User: The target here is a BlaI/MecI/CopY family transcriptional regulator from Erysipelothrix, and the sequence may be only one domain of it. The binder is an 89-residue minibinder.
Target sequence: MKTISDAELEVMQLIWDHEGEPMTVKEIQQNLISEKQWKITTVQTFIKRLTDKGYLNVEKINGLNKYNAKVSRDAFSSSETKKIINTIHSGSVKDFVASLIDSDDLTSDDIDDLRNWLNDHE
Starting binder sequence: PSEQMEKIEQAFLRYSYVRAKYGLKGYEEKVEEAWEELKKEAKKAETEEERELGRELLSLYENIPPEVVGKEILELILSAIEEYLKENQ

Predicted starting complex, target first:
Amino acid sequence: MKTISDAELEVMQLIWDHEGEPMTVKEIQQNLISEKQWKITTVQTFIKRLTDKGYLNVEKINGLNKYNAKVSRDAFSSSETKKIINTIHSGSVKDFVASLIDSDDLTSDDIDDLRNWLNDHE
Amino acid sequence: PSEQMEKIEQAFLRYSYVRAKYGLKGYEEKVEEAWEELKKEAKKAETEEERELGRELLSLYENIPPEVVGKEILELILSAIEEYLKENQ
């Protein structure tokens, strides 16, 4: 999955919050956080980048281009998390686990609770 | 990996663990303490590689629903716990 910038992510967050209904560039601009105050041409640039990267669908409705998410929030979130997991050094994981076990921070009940939590989200 | 990178990574793993263990039980102070420790370790970065790592790990929880992040990281942690308990290397 292609990497996106923080600004592009803000655009995607707004589109995901709109629950998948297609939006024009103007509607997207109007709903962005006012502290940014991005010009419409700036928003157009981010939308073009996101579309080229495969994150957005575009369709023409009544002569206007409208955009919706091609990549779901969950698919993006899982992909980003897995990228970070792959960069964590295995020694860090082993040392962290050893620290948990050598301390009183981990009980057999904690292990069962973690397993149950993971199984409930399958 | 540098010693500082490992400290940043371990603080991230600890935050992920503490958030899962205590966040649902109303122990917000423990979750906040672990988050502050991660920020503290990230601030100790002296190389661009260390700064980039800290930035990426912090942004993960800032930009992604924490239940999604937590699930992926807890699978890693739990698998490592189980391996350690079966065979300690």
């Amino acid at each position: 999955m292609k990497t996106i910038s923080d600004a592009e992510l803000e655009v995607m967050q707004l589109i995901w919050d709109h629950e998948g209904e297609p939006m024009t560039v103007k509607e997207i601009q109007q709903n962005l956080i006012s502290e940014k105050q991005w010009k419409i041409t700036t928003v157009q640039t981010f939308i073009k980048r996101l579309t080229d990267k495969g994150y957005l669908n575009v369709e023409k409705i009544n002569g206007l281009n409208k955009y919706n998410a091609k990549v779901s929030r969950d698919a993006f979130s899982s992909s980003e998390t897995k990228k970070i997991i792959n960069t964590i050094h295995s020694g860090s994981v082993k040392d962290f686990v050893a620290s948990l076990i050598d301390s009183d921070d981990l009980t057999s009940d904690d292990i069962d609770d973690l397993r149950n939590w993971l199984n409930d989200h399958e | 990996p540098s010693e500082q990178m490992e400290k940043i990574e371990q603080a991230f793993l600890r935050y992920s663990y503490v958030r899962a263990k205590y966040g649902l039980k109303g122990y917000e102070e423990k979750v906040e303490e672990a988050w502050e420790e991660l920020k503290k370790e990230a601030k100790k970065a002296e190389t661009e590689e260390e700064r980039e790592l800290g930035r990426e790990l912090l942004s993960l929880y800032e930009n992604i629903p924490p239940e999604v992040v937590g699930k992926e990281i807890l699978e890693l942690i739990l698998s490592a716990i189980e391996e350690y308990l079966k065979e300690n290397q």
What does the binding site look like?

Model: It is mostly helical. Its greasy part includes I84, I85, I88, V93, F96, V97, L100, I101, L106, L114 and W117. Around that lie polar and charged residues, among them D6, D74, S77, S78, E80, D105 and D110. Binder helices 1 and 4 cover much of the greasy surface, while helix 3 and the loop after it reach toward L9, Q13 and S77. Both the structures and the outcomes discussed here are computed, so nothing below is a laboratory result. The starting design is the first template, and each step is compared with the template of that moment.

User: Take R14E+E72Q. How does it compare with the template?

Model: In the template, binder R14 packs against target F96 and forms a salt bridge with D105. E72 hydrogen-bonds to S78 and packs on T81 and K82. The step probably matches the template, which stays in place. E14 keeps F96 but loses the salt bridge, and Q72 keeps only T81. Perhaps neither lost polar contact carries much weight in the prediction.

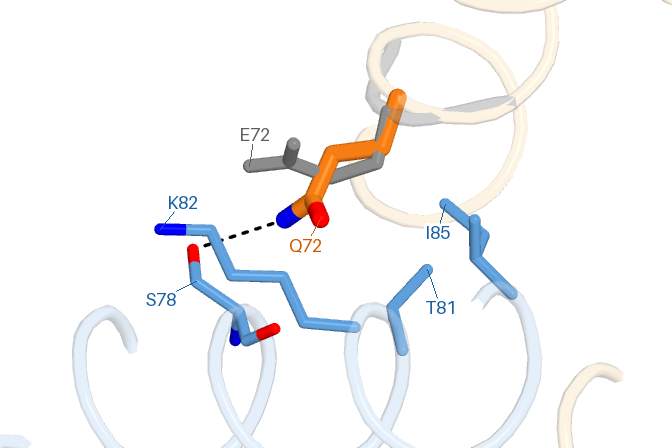
Close-up of E72Q near target residues S78, T81, K82 and I85, with the old side chain in gray, the new one in orange and the target's residues in blue. Throughout, dashed lines are the polar contacts of just the one model drawn; the description keeps to bonds found in a majority of the models.

User: Does L13Q+I81L give better affinity than the template has?

Model: L13 packs on target V93 and F96, and I81 on V97, L106 and I111. No, much poorer affinity is predicted, and neither replacement is kept. Q13 holds only F96, while L81 keeps its contacts and adds I101. The whole binder also shifts, losing P1's contact with H89 and E9's with I88. A polar glutamine in a greasy spot is a likely cause, though the two replacements aren't separated.

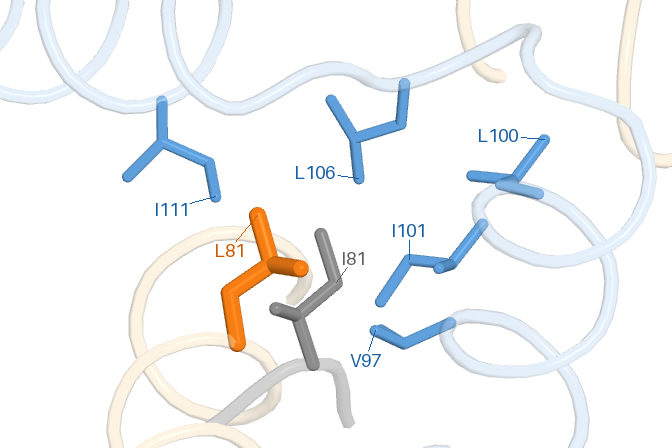
Close-up of I81L with target residues V97, L100, I101, L106 and I111.

User: Would E72N+E75K leave the binder binding better or worse?

Model: E72 has the contacts described above, and E75 packs on target L118. Neither: predicted binding looks about equal, so the template is unchanged. N72 keeps T81 but loses S78 and K82, K75 still packs on L118, and K21 no longer packs on D110. Reversing the charge at 75 seems tolerable here, perhaps because the contact with L118 survives.

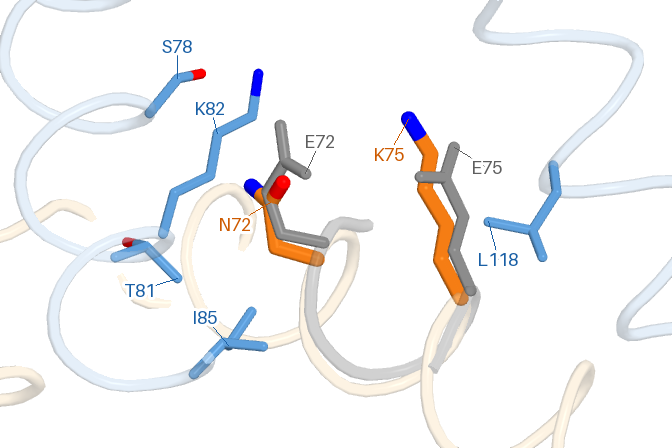
Close-up of E72N and E75K with target residues S78, T81, K82, I85 and L118.

User: Is E56L predicted to strengthen or weaken binding?

Model: E56, on helix 3, packs on target I84. Neither; predicted binding stays about the same, and E56 remains. L56 makes no lasting contact with the target, although K71 picks up E122. The original contact with I84 was probably minor.

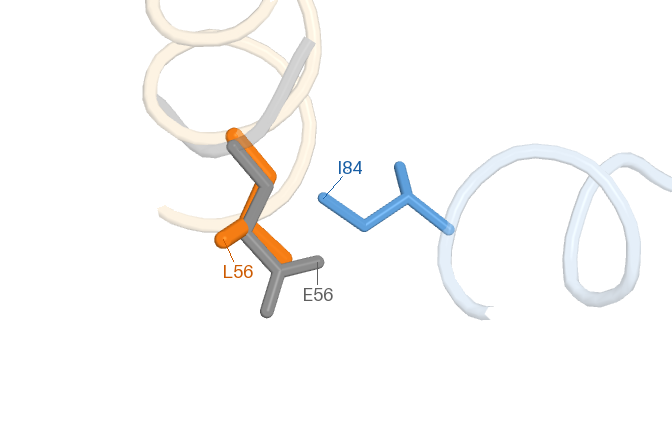
Close-up of E56L with target residue I84.

User: How does E9T+E82Q compare with the template?

Model: E9 is well connected: it packs on target I88, H89 and S92 and hydrogen-bonds to H89 and S92, including the backbone of H89. E82 forms a salt bridge with R115. The variant probably matches the template, which isn't replaced. T9 only grazes I88 and S92, and Q82 only grazes R115. Meanwhile E6 gains packing and a hydrogen bond at S92, and Q10 bonds to that residue's backbone. Those new polar contacts may make up for the lost ones.

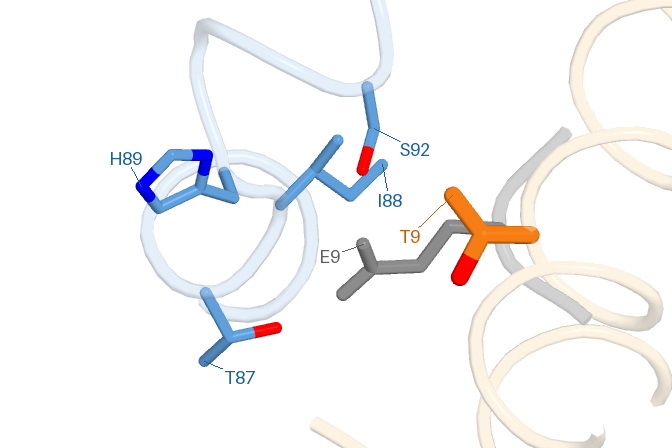
Close-up of E9T with target residues T87, I88, H89 and S92.

User: Does Q10V+I77Y bring better affinity than the template has?

Model: Q10 packs on target S92, and I77 on F96. No, poorer affinity is predicted, and the template stands. V10 has no steady partner. Y77 touches both V93 and F96, yet the binder shifts, and P1 and E9 lose H89 and I88 respectively. Tyrosine may be too bulky for position 77, but the paired change at 10 leaves that unproven.

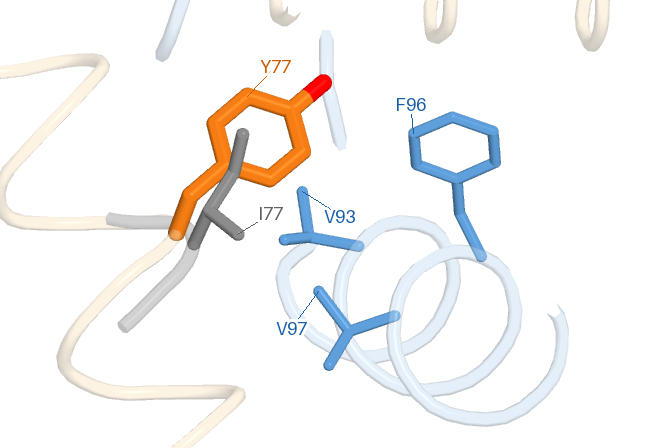
Close-up of I77Y with target residues V93, F96 and V97.

User: And K25G+K71Y: would binding be better or worse?

Model: K25 merely brushes target D113, while K71 packs on W117 and H121. Neither; binding is modelled as about equal, and both lysines stay. G25 touches nothing steadily. Y71 adds L118 and E122 to its packing and hydrogen-bonds to E122. The contacts don't explain why these additions bring no predicted gain.

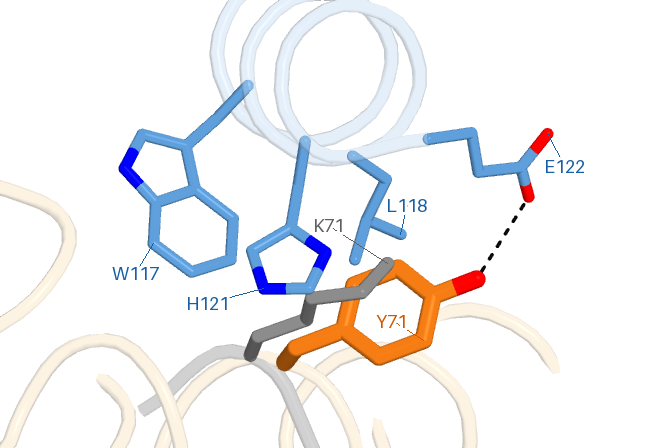
Close-up of K71Y with target residues W117, L118, H121 and E122.

User: Is Q10T+V69I predicted to strengthen or weaken binding?

Model: Q10 packs on target S92, and V69 lies lightly against T81. Neither; the prediction is about level, so the starting design is still the template. T10 swaps S92 for F96, I69 still only skims T81, and Y17 loses L106. The replacements are modest in size and polarity, which may be why little changes.

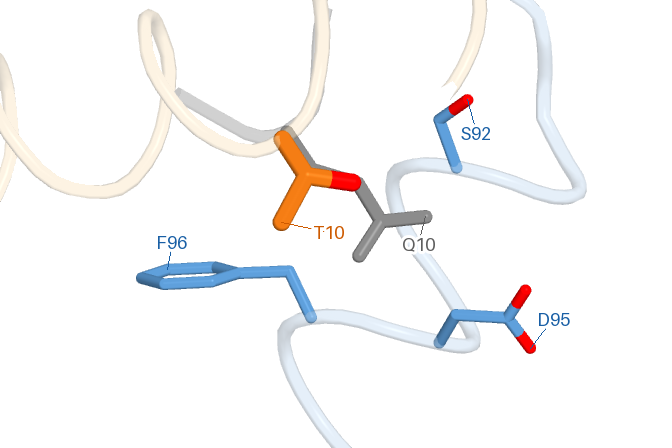
Close-up of Q10T with target residues S92, D95 and F96.

User: How does P65N+L74I fare against the template?

Model: P65, in the loop before helix 4, only brushes target R73 and S77. L74 packs on L114 and W117. The step probably outperforms the template, so N65 and I74 are both carried forward. N65 hydrogen-bonds to D74, and its backbone bonds to S77. I74 keeps its two partners and adds L118. Nearby, A20 reaches W117 and K21 forms a salt bridge with D105. The polar loop contacts and the fuller greasy packing could both help; the pair doesn't show which matters more.

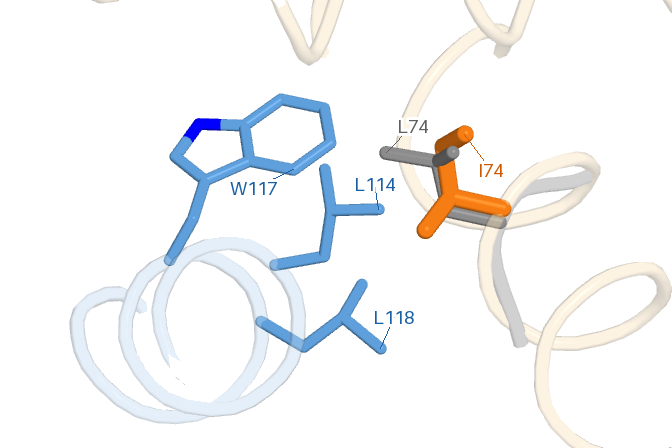
Close-up of L74I with target residues L114, W117 and L118.

User: On that new template, does L13K+I81M give better affinity?

Model: L13 packs on target V93 and F96, and I81 now on V97 and L106. No, much poorer affinity is predicted, and both replacements are dropped. K13 touches I88 and F96, while M81 touches V97, I101 and I111. The binder shifts again, losing P1's contact with H89 and E9's with I88, and E62 comes near D6, a like charge. A charged lysine at a greasy position is the likelier problem, though I81 changed too.

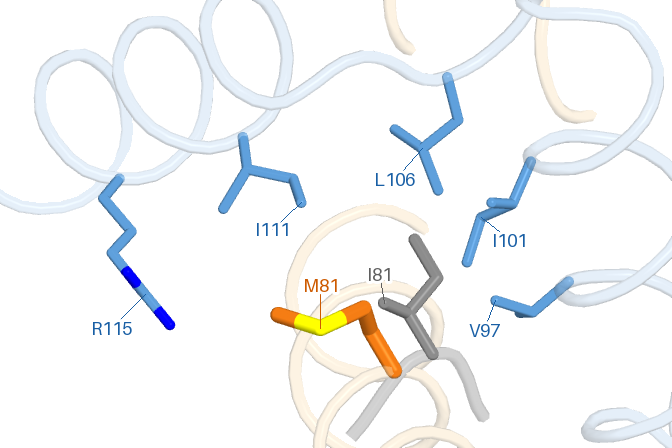
Close-up of I81M with target residues V97, I101, L106, I111 and R115.

User: Does L76F leave the binder binding better or worse?

Model: L76, on helix 4, packs on target I85. Better, according to the prediction, and F76 joins the template. It keeps I85 and adds V93, while L13 gains I88 and R14 hydrogen-bonds to S99. This replacement was made alone, so the predicted gain belongs to it. The larger aromatic side chain probably covers more of the greasy surface.

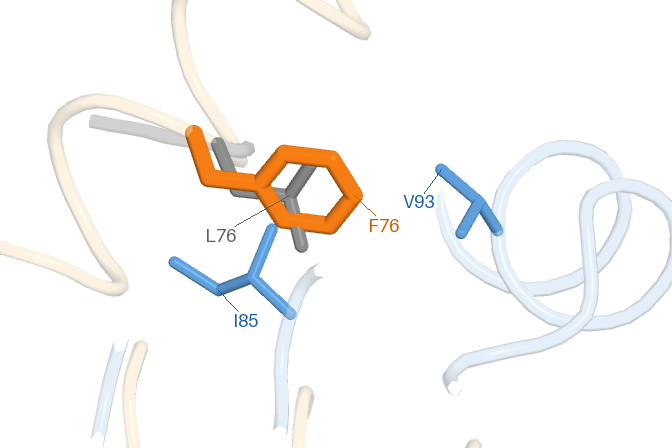
Close-up of L76F with target residues I85 and V93.

User: Is K7R+I73M predicted to strengthen or weaken binding?

Model: K7 has no steady target contact, and I73 packs on target T81 and I85. Neither; predicted binding stays about the same, and the template keeps K7 and I73. R7 is still without a partner, and M73 holds the same two residues. One greasy side chain has replaced another, which fits the small effect.

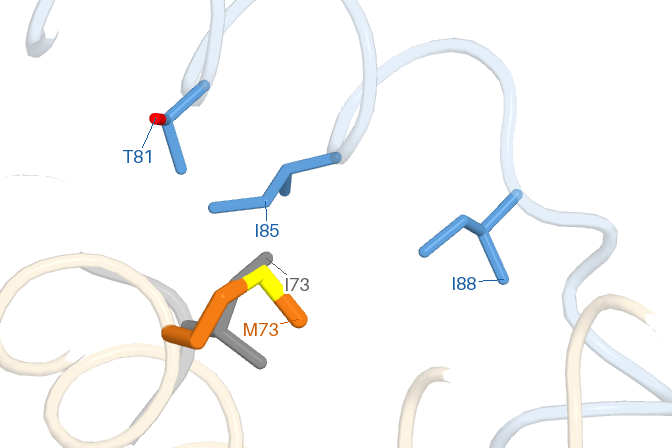
Close-up of I73M with target residues T81, I85 and I88.

User: How would K71R compare with the template?

Model: K71 now packs on target W117 and L118. The variant probably matches the template, and K71 stays. R71 keeps L118 and trades W117 for H121. Elsewhere, K21 loses its salt bridge with D105 and Y22 its hydrogen bond to the same residue. The positive charge at 71 is preserved, which may be part of why the prediction hardly moves.

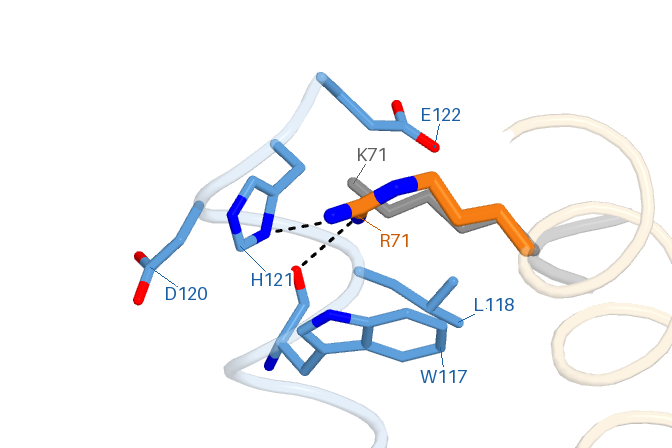
Close-up of K71R with target residues W117, L118, D120, H121 and E122.

User: Does N63Y+I64G offer better affinity than the template?

Model: N63, at the end of helix 3, uses its backbone to hydrogen-bond to target Q13. I64 packs on F76, S77 and E80. Yes, better affinity is predicted, and Y63 and G64 both enter the template. Y63 packs on L9, E10 and Q13, and its backbone bonds to R73 instead. G64 only skims R73, F76 and S77. R55 now forms a salt bridge with D6, and S59 hydrogen-bonds to it, while L60 loses I84. The large aromatic ring at 63 probably helps by covering surface that asparagine left open, but the share due to glycine is unknown.

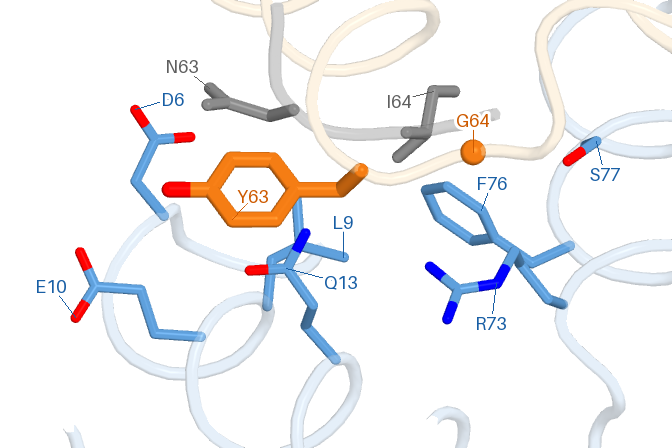
Close-up of N63Y and I64G with target residues D6, L9, E10, Q13, R73, F76 and S77.

User: Does K25E+V69G leave the binder binding better or worse than the template?

Model: K25 grazes target D110 and D113, and V69 packs on S77. Worse, by the model's estimate, so neither replacement is adopted. E25 has no steady contact, G69 only brushes S77 and T81, and S59 loses D6. L60 does regain I84, and L85 gains I101. Removing the side chain at 69 may cost packing, but the charge reversal at 25 could also contribute.

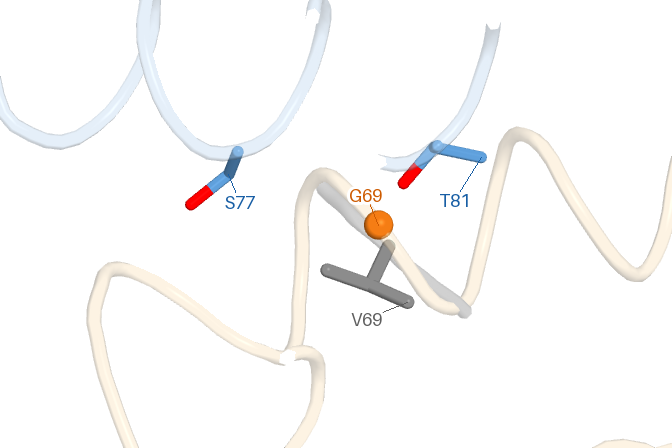
Close-up of V69G with target residues S77 and T81.

User: Is R14L+V68I predicted to strengthen or weaken binding?

Model: R14 packs on target F96, and V68 on D74, S77 and S78. Neither; the prediction is about even, and the template is untouched. L14 still packs on F96, and I68 keeps all three of its partners. Retained contacts are the simplest explanation.

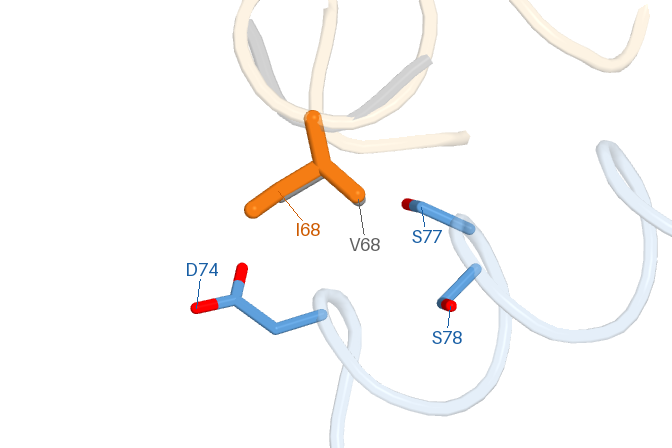
Close-up of V68I with target residues D74, S77 and S78.

User: How does E72L compare with the template?

Model: E72 now hydrogen-bonds to target S78, packs on S78 and T81, and forms a salt bridge with K82. The replacement probably matches the template, which keeps E72. L72 gives up the polar bonds but packs on all three residues, and F12 loses I84. Greasy packing may offset the lost polar contacts.

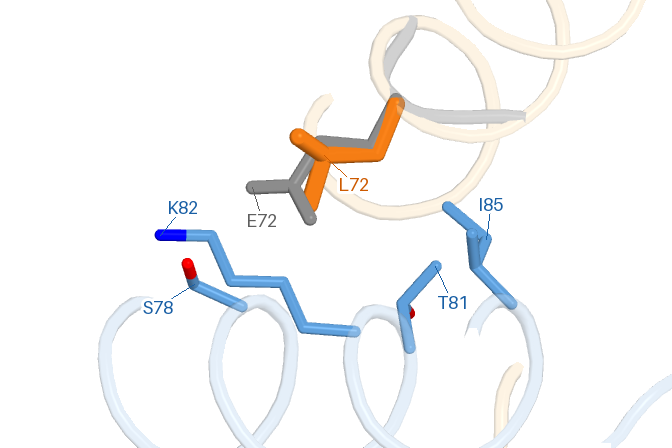
Close-up of E72L with target residues S78, T81, K82 and I85.

User: Does R14E+L60E improve affinity over the template?

Model: R14 packs on target F96, and L60 on E80 and T81. No, poorer affinity is predicted, and both originals remain. E14 still packs on F96 but now sits near D105, a like charge. E60 hydrogen-bonds to T81 and its backbone and also packs on I84, yet it faces the like charge of E80. R55 and S59 lose D6. R14E was part of an earlier step that came out level, so L60E is the stronger suspect, though not an isolated one.

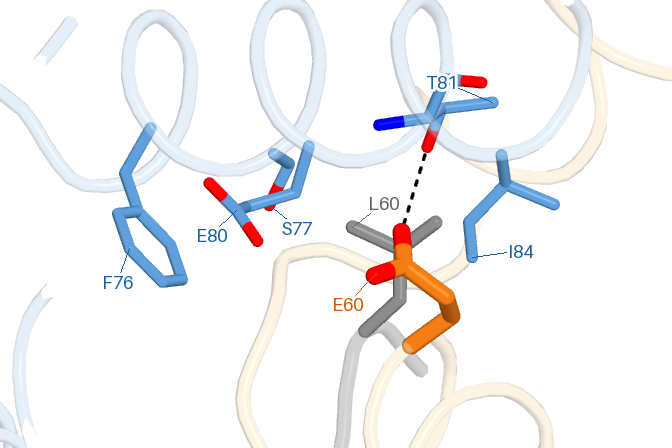
Close-up of L60E with target residues F76, S77, E80, T81 and I84.

User: Would I74Y leave the binder binding better or worse?

Model: I74 packs on target L114, W117 and L118. Worse, the prediction says, so I74 stays. Y74 has no steady contact with the target. Y17 also loses L114 and A20 loses W117, while L60 gains I84. The replacement was made alone, so the predicted loss is its own; tyrosine is probably too large to fit where isoleucine does.

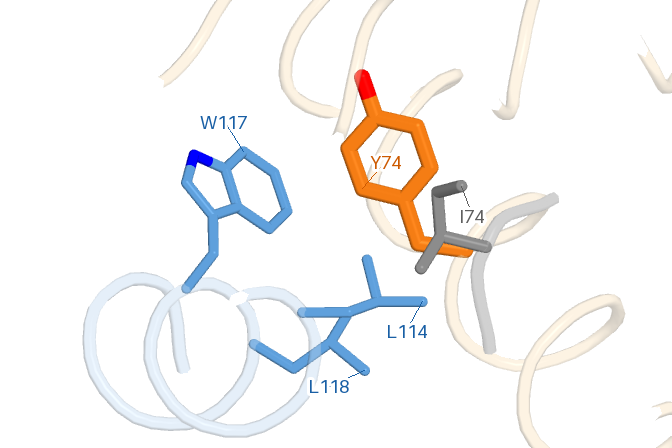
Close-up of I74Y with target residues L114, W117 and L118.

User: Which design comes out best overall?

Model: The template that includes N63Y+I64G. It differs from the start by N63Y, I64G, P65N, L74I and L76F, and it is predicted to bind far better than the starting design.
Best design sequence: PSEQMEKIEQAFLRYSYVRAKYGLKGYEEKVEEAWEELKKEAKKAETEEERELGRELLSLYEYGNPEVVGKEIIEFILSAIEEYLKENQ

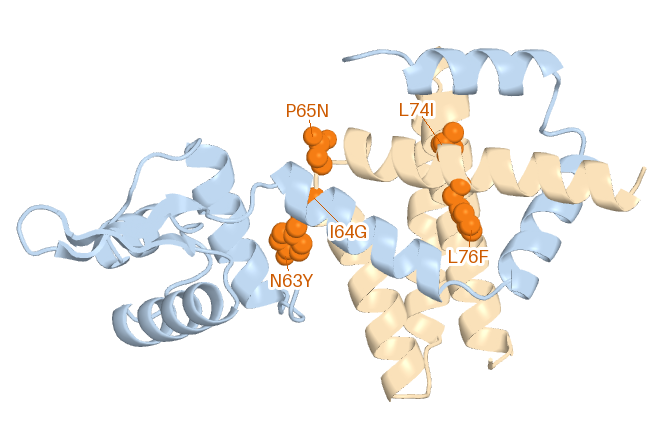
The whole final complex, with the target in pale blue, the binder in pale orange and the side chains that differ from the start as orange spheres.

User: So what does this target want from a binder?

Model: The predictions favor a greasy core along helices 1 and 4. Position 13 should stay hydrophobic, facing I88, V93 and F96: both steps that made it polar or charged fell far behind, though each also altered I81. Position 76 favors phenylalanine against I85 and V93, a gain seen in isolation. Position 74 suits isoleucine against L114, W117 and L118. Tyrosine there is predicted to be harmful by itself, and it is also suspect at 77.

At the other end, the predictions favor a large aromatic at 63 over L9, E10 and Q13, tested only with glycine at 64. They also favor asparagine at 65, near D74 and S77, tested only with L74I. R55 and S59 can then engage D6, and K21 suits the acidic pair D105 and D110.

Position 60 probably needs a greasy side chain, since glutamate meets E80 there. Position 69 probably needs more than glycine, as isoleucine was tolerated. Both readings come from paired replacements.

Positions 10, 14, 71, 72 and 73 look more forgiving. Every replacement tried at 71, 72 and 73 came out level, and those at 10 and 14 fell behind only alongside a more suspect partner. Extra contacts at such places, like those of Y71, don't guarantee a predicted gain. The main things to avoid are polar or charged groups in the greasy core, negative charge beside E80, and oversized side chains where the helices already pack closely.